# An antibody Fv against a Rathayibacter DUF2218 protein

The target is a DUF2218 domain-containing protein from an unclassified Rathayibacter, possibly just one domain of it: MIALRADVGGLDSRALPELLRRLRRHRHVQVGGRQWIAVLPEVGSVLLTDGAELVLDVLVERRALLPIVIDALEAELRRDGFRERLALRWSTPDAVPVPFR

The starting binder is an Fv with a heavy and a light chain: VH: DVQLQESGPSLVKPSQTLSLTCSVTGDSVTNNNASWIRKFPGNRLEYMGYVINIENINYNPSLKSRISITRDTSKNQYYLDLNSVTTEDTATYYCANLVPYYWGQGTLVTVSA VL: DIVLTQSPATLSVTPGNSVSLSCRASQSVGSFLHWYQQKSHESPRLLIKAASTRMSGIPSRFSGSGSGTDFTLSINSVETEDFGMYFCQQGKNDNDTFGGGTKLEIK

Backbone model:
């Protein structure tokens, strides 16, 4: 299992609530004050953390799937007019976020 | 932005161990993986191996008996050791991270007596 | 090993014209095929990941297509900064392999 993280930048104070509302239209559960687990198409369970930036955490089964999961997440995040406003930074953290443990 | 920089000797004698360091710097986003790739004279690229975490380490089978890739995450550094080098190991060595890969500048290593 | 065969080896083009670069895999790699550009004295730069996804900051004149064994990188209206080497890379299994490259040069 590989922890994959996306840090979502480029959102102003009005766009972030709108993106979060859209992502939560999928099946989801709140797991903290500013944290949700949502089930996104072609990705599976994603931990959404709303802080200084929106952070998405996902577990990927094997290395070869990283580009596929990245593509699926980018497609979902850039849907409905967010395409040109998002700045995505990807990483593979060593620590798995607590809600996924 | 993530920046990668290779460092180490530019000249190594045959039968010695080639040791290189990849230093990762950039913005606040931590990246905890590295791959090593080399480019031979004539523009042929060869994947050497990767480390993602302690459980996700892989080496090219052609190098498996001679290669070690390690890391020190407290320093954001990744290491390549290639044992028993020959002149056929002369190449430009790159470190890269994540898929898709961000590549370092590369360092030319010449293996010569 | 999965062998990637790139063709042509060299492609001469006048700026403003469009080109297509081919990468063929010896067995199916699904969509696990990536394209890199390497200009003279520079490091490789990822252009297209997963066959068709253009990386952020890459001009829209670059596009990728294909799946399985046959893949194409297209460059519409080639610009002078596009000349250099282009490599495909498969990442289907843990033993990544690269194609031999296509040199894009001015006609």

The site has a helical side, with target R63, P67 and D71, and a strand side, where target R89 to S91 run into a loop bearing T92 and D94. Residues are numbered sequentially along each chain, without an antibody numbering scheme. Those marked heavy or light belong to the binder.

Every structure and binding effect here is computed, and none is measured. Each variant is built on, and compared with, the best design so far, called the template.

## The CDR3 loops and their neighbors

With light D96->T, predicted binding is severely compromised. In the template this CDR-L3 aspartate forms a salt bridge with target R63. Threonine is neutral, and the variant cannot be placed reliably on the target, which suggests that the charge pair helps anchor the complex.

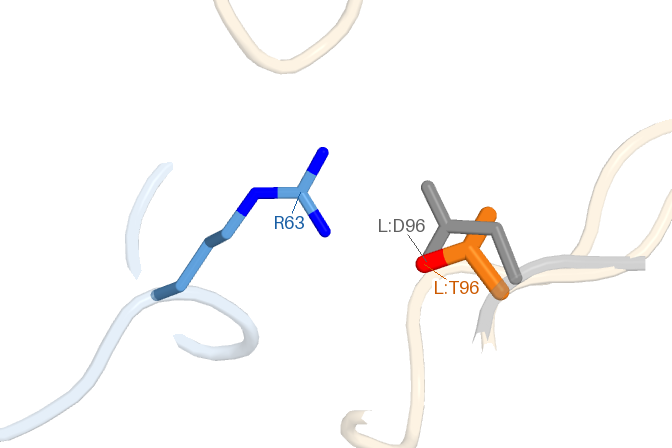
Light D96->T near target R63, overlaid on the template's pose, with the old side chain gray, the new one orange and target residues blue. The close-ups each come from a single predicted structure, whose polar contacts are dashed; the text follows the consensus of the predictions, so the two can differ.

Predicted binding strength for heavy Y101->S is lower than for the template. This CDR-H3 tyrosine has no stable target contact, yet with serine the docking becomes uncertain. The contacts offer no explanation, though the ring may support the loop.

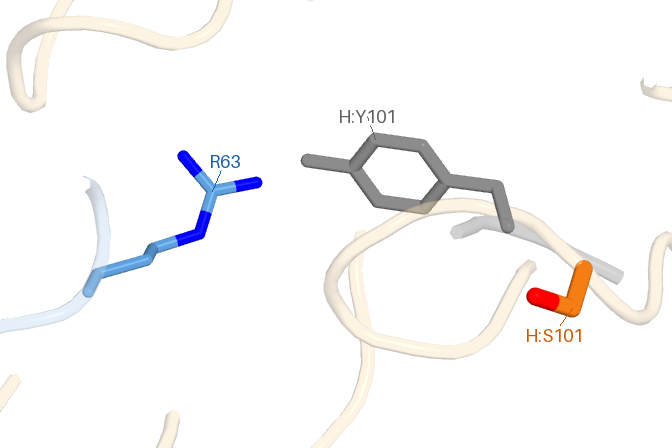
Heavy Y101->S and target R63, overlaid on the template's pose.

The interface of heavy L98->R is likely much worse than the template's. The CDR-H3 leucine rests against target W90, while the arginine variant finds no dependable binding mode. A positive charge is probably hard to accommodate in this hydrophobic contact.

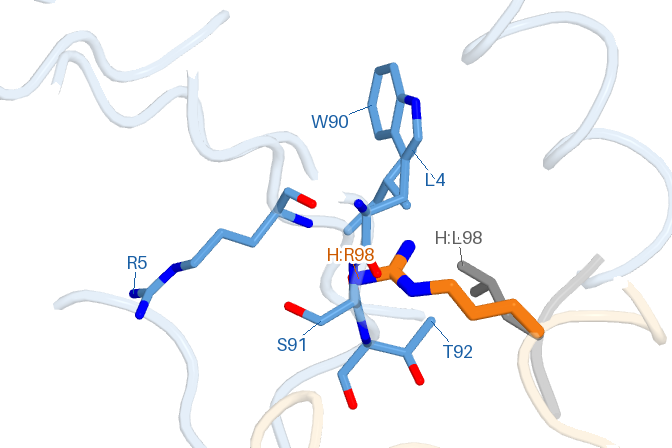
Heavy L98->R with target L4, R5 and W90 to T92, overlaid on the template's pose.

Following heavy V99->I + light H34->Y + light D96->S, modelled binding is greatly reduced. In the template, heavy V99 lies against target P67, light H34 grazes the same proline, and light D96 pairs with target R63. The variant has no clear placement. Losing the acid could be enough, as the threonine variant suggests, so the two enlarged side chains cannot be judged separately.

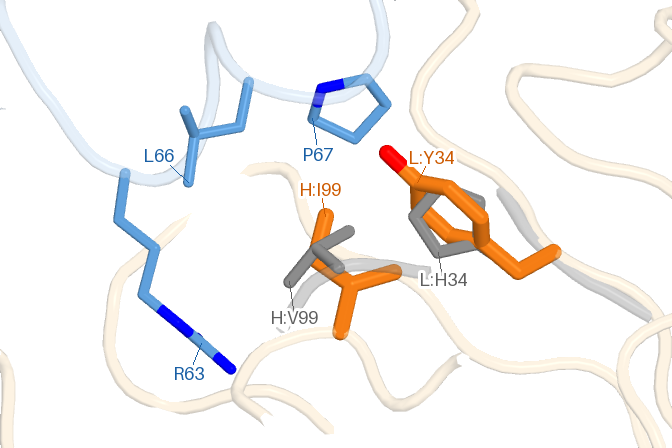
Heavy V99->I and light H34->Y with target R63, L66 and P67, overlaid on the template's pose.

With heavy N53->R + heavy Y101->L + light D94->R in place, the binder is expected to bind far worse. Heavy N53 only brushes target D94, light D94 only brushes target R63, and heavy Y101 has no lasting contact. The variant's docking is unresolved. Arginine at light 94 may repel target R63, but the three effects cannot be separated.

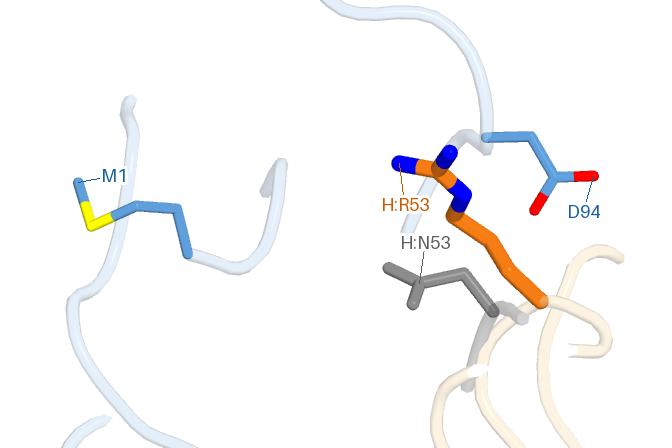
Heavy N53->R with target M1 and D94, overlaid on the template's pose.

Heavy P100->F gives a likely better binder than the template. The CDR-H3 proline makes no consistent contact, and the phenylalanine just reaches target R63. So slight a contact hardly explains the gain. Removing proline's backbone constraint may let the loop settle differently, and heavy L98 now lies against target R63 and L66. This variant becomes the template.

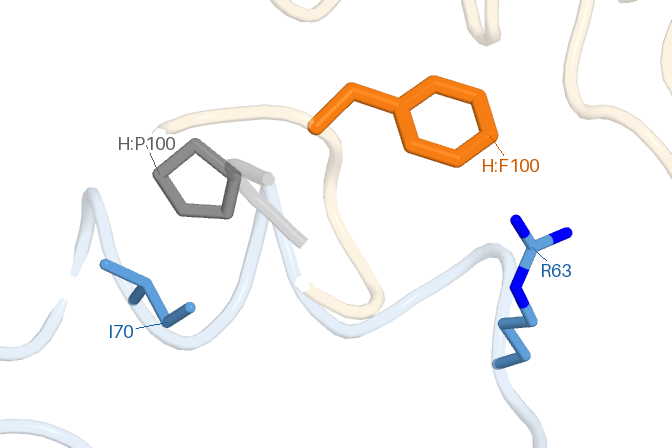
Heavy P100->F with target R63 and I70.

## Around the target helix

With light A50->G + light T53->Y + light D94->Y, binding would probably be badly weakened. The original residues make only glancing contacts, with target I68, D71 and R63 respectively, and the variant has no trustworthy pose. Two new rings may crowd the interface, or glycine may loosen CDR-L2, but no single cause can be assigned.

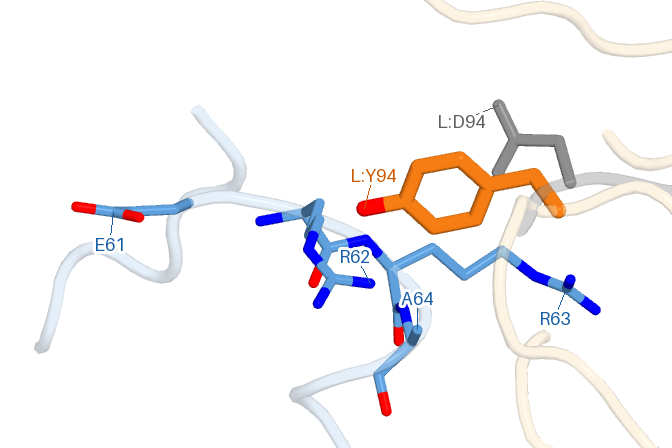
Light D94->Y with target E61 to A64, overlaid on the template's pose.

Predicted binding strength for heavy N33->E + heavy Y50->E + heavy L98->M is higher than for the template. At heavy 50, in CDR-H2, glutamate keeps tyrosine's packing against target R63 and adds a salt bridge. Heavy 33 trades a hydrogen bond to target T92 for a faint contact. Heavy 98 gives up its backbone hydrogen bond to target R63 and its packing on R63 and L66, and only skims R63 and P67.

Elsewhere, heavy N53 gains a hydrogen bond to the backbone of target P93, heavy I54 meets target D94, and heavy F100 settles against target I70. Packing is lost between heavy V99 and target P67, and between light K49 and target D71. Extra negative charge near target R63 is a plausible benefit, but the credit belongs to the set. All three replacements enter the template.

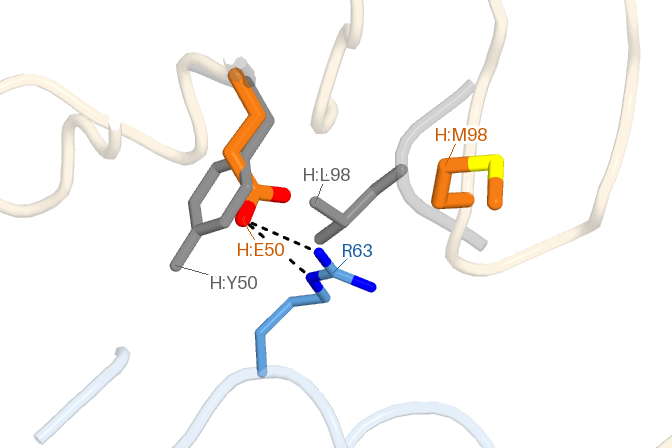
Heavy L98->M and heavy Y50->E around target R63, with the previous binder laid onto the new pose.

## Heavy CDR1 and CDR2

The interface of heavy S28->A is likely about equal to the template's. Neither side chain at this CDR-H1 position holds a target contact, so the hydroxyl appears dispensable. Heavy N56 picks up packing on target I2 with no evident benefit, and the template keeps serine.

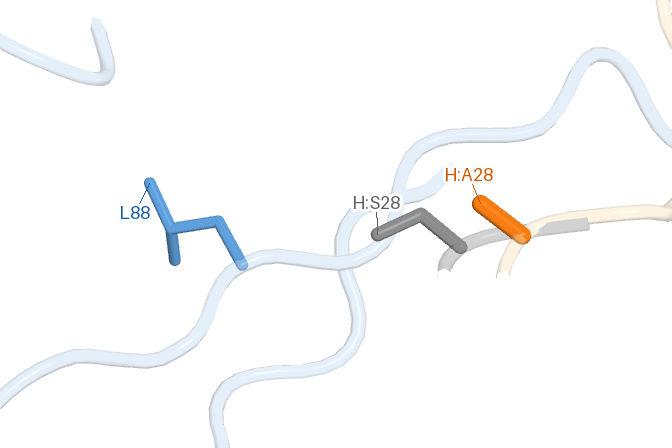
Heavy S28->A with target L88.

Following heavy E50->W, modelled binding is essentially unaltered. Tryptophan still lies against target R63 but cannot form the salt bridge. Heavy E33 takes over that role, heavy S35 adds a hydrogen bond to the same arginine, and heavy N56 meets target I2. These contacts may compensate, suggesting that target R63 can take its acidic partner from more than one position. Heavy E50 stays.

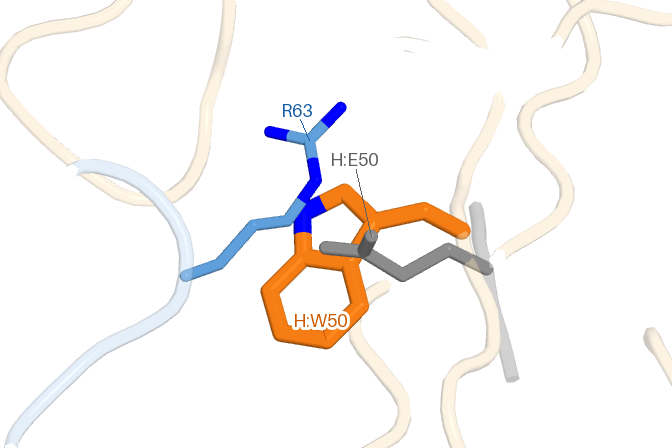
Heavy E50->W beside target R63.

With heavy I52->L in place, the binder is predicted to bind much worse. This CDR-H2 isoleucine touches target I2, R63 and T92, and makes a backbone hydrogen bond to T92. Leucine keeps only the packing on I2 and R63. Backbone hydrogen bonds from heavy N31 to target T92 and from heavy N53 to target P93 also disappear. The two side chains are isomers, so shape is the likely cause: isoleucine's branch close to the backbone may seat the target loop for its neighboring bonds.

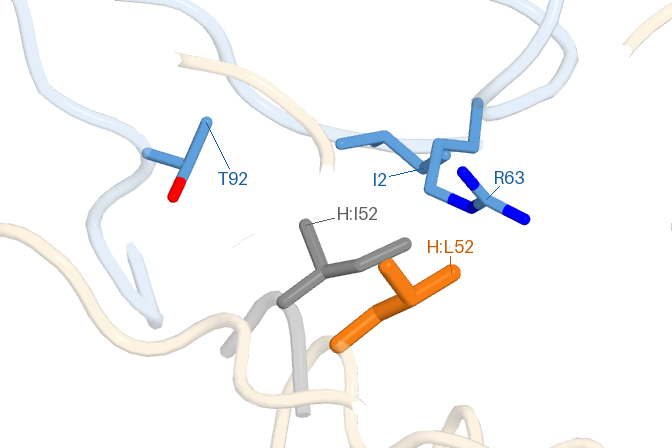
Heavy I52->L among target I2, R63 and T92.

Heavy S28->G gives a binder likely on par with the template. Serine has no persistent contact, and glycine comes only marginally near target R89. As with alanine, the small side chain seems to matter little, and the template is unchanged.

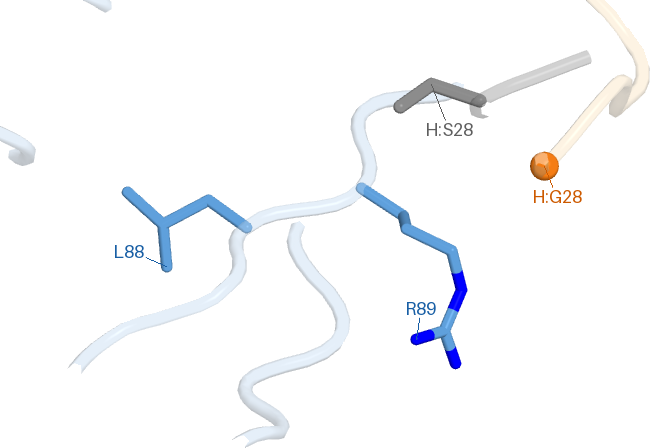
Heavy S28->G with target L88 and R89.

## The target strand and its surroundings

With heavy N32->F, predicted binding is greatly improved. The CDR-H1 asparagine makes a hydrogen bond to the backbone of target W90, whereas phenylalanine nestles against target L4, W90, S91 and T92. Heavy S28 and T30 gain backbone-to-backbone hydrogen bonds with target W90, and heavy E33 gains a backbone hydrogen bond to target T92. The ring probably fills a hydrophobic patch and draws CDR-H1 alongside the strand, so that one polar contact gives way to several. This variant becomes the template.

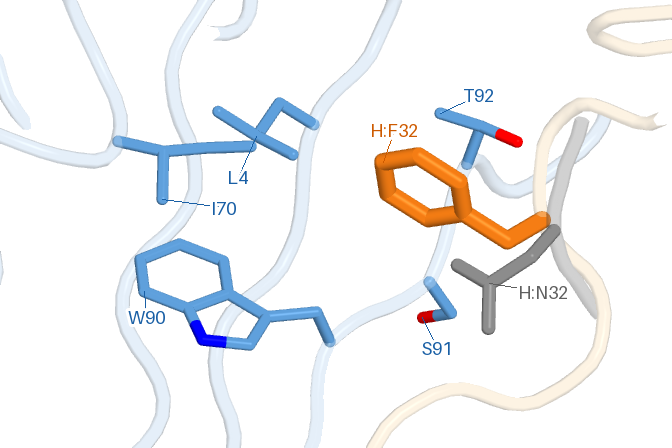
Heavy N32->F with target L4, I70 and W90 to T92.

Predicted binding strength for heavy D27->Q is far lower than for the template. Both residues make only marginal contact with target R89, so direct contacts explain little. Farther away, heavy N53 loses its packing on target P93, and heavy R71 loses a hydrogen bond to target T92. The aspartate may shape CDR-H1 or attract target R89 from a distance. It is retained.

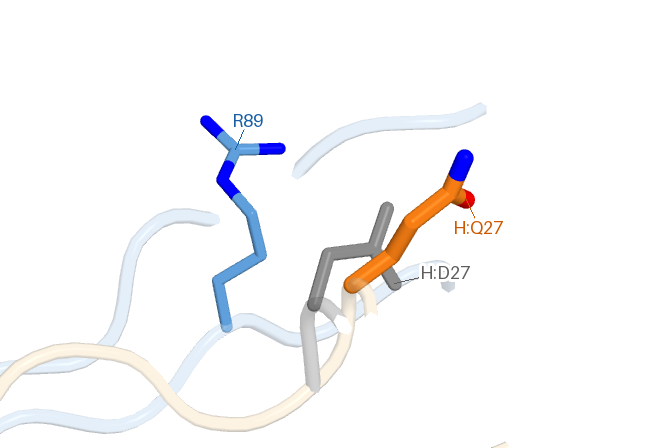
Heavy D27->Q near target R89.

The interface of light K49->Y is likely much worse than the template's. On the helical side, this framework lysine forms a salt bridge with target D71. Tyrosine offers only a hydrogen bond, and heavy R71 again loses a hydrogen bond to target T92. A neutral donor seems a poor substitute for the charge, and the lysine stays.

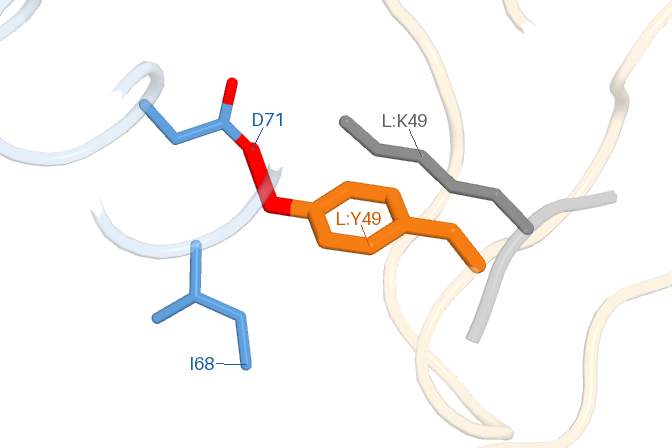
Light K49->Y with target I68 and D71.

Following heavy F32->Y, modelled binding is reduced. Tyrosine rests on the same target residues, L4, W90, S91 and T92, so the contacts do not account for the drop. Its hydroxyl may be costly to bury in nonpolar surroundings, or may crowd them. Phenylalanine is kept.

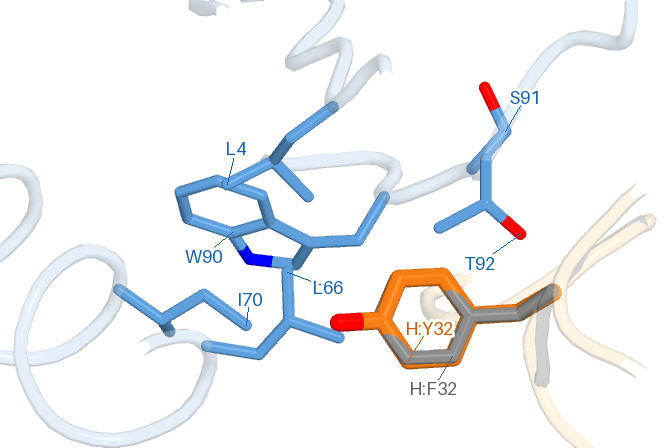
Heavy F32->Y with target L4, L66, I70 and W90 to T92.

## What this target wants

The best design overall carries heavy N32->F + heavy N33->E + heavy Y50->E + heavy L98->M + heavy P100->F, with the light chain unchanged. Its interface is modelled with confidence, and it is predicted to bind far better than the starting Fv.

Its sequence is: VH: DVQLQESGPSLVKPSQTLSLTCSVTGDSVTNFEASWIRKFPGNRLEYMGEVINIENINYNPSLKSRISITRDTSKNQYYLDLNSVTTEDTATYYCANMVFYYWGQGTLVTVSA VL: DIVLTQSPATLSVTPGNSVSLSCRASQSVGSFLHWYQQKSHESPRLLIKAASTRMSGIPSRFSGSGSGTDFTLSINSVETEDFGMYFCQQGKNDNDTFGGGTKLEIK

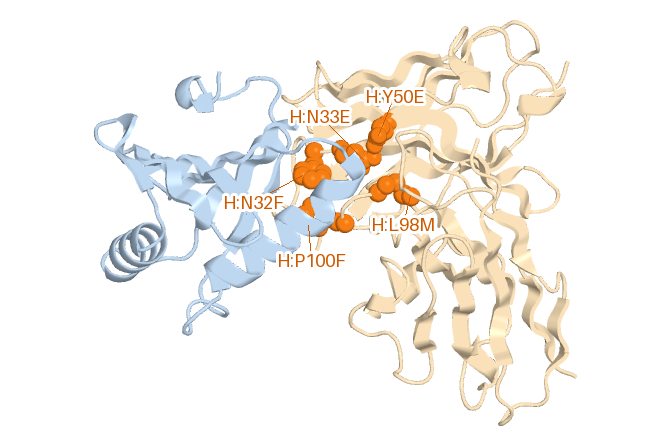
The final complex, with the target pale blue, the binder pale orange and the side chains that differ from the start as orange spheres.

Along the strand, the predictions favor a nonpolar aromatic ring at heavy 32, against target L4 and W90, with CDR-H1 backbone bonds to target W90 and T92. They favor isoleucine at heavy 52, where CDR-H2 meets the target loop, and phenylalanine at heavy 100, which ends up against target I70 and W90. Heavy V99 and light F32 pack against the helix in the final model, and heavy R71 pairs with target D94.

On the helical side, the predictions favor complementary charges: lysine at light 49 for target D71, and aspartate at light 96 for target R63, with another acid nearby. Heavy 50 can be glutamate or, with heavy E33 present, tryptophan. Heavy 28 accepts serine, alanine or glycine.

The predictions argue against neutralizing light D96 or light K49, and against arginine at heavy 98, leucine at heavy 52 or tyrosine at heavy 32. They also favor keeping heavy D27 and heavy Y101, which seem to matter despite having little or no direct contact with the target.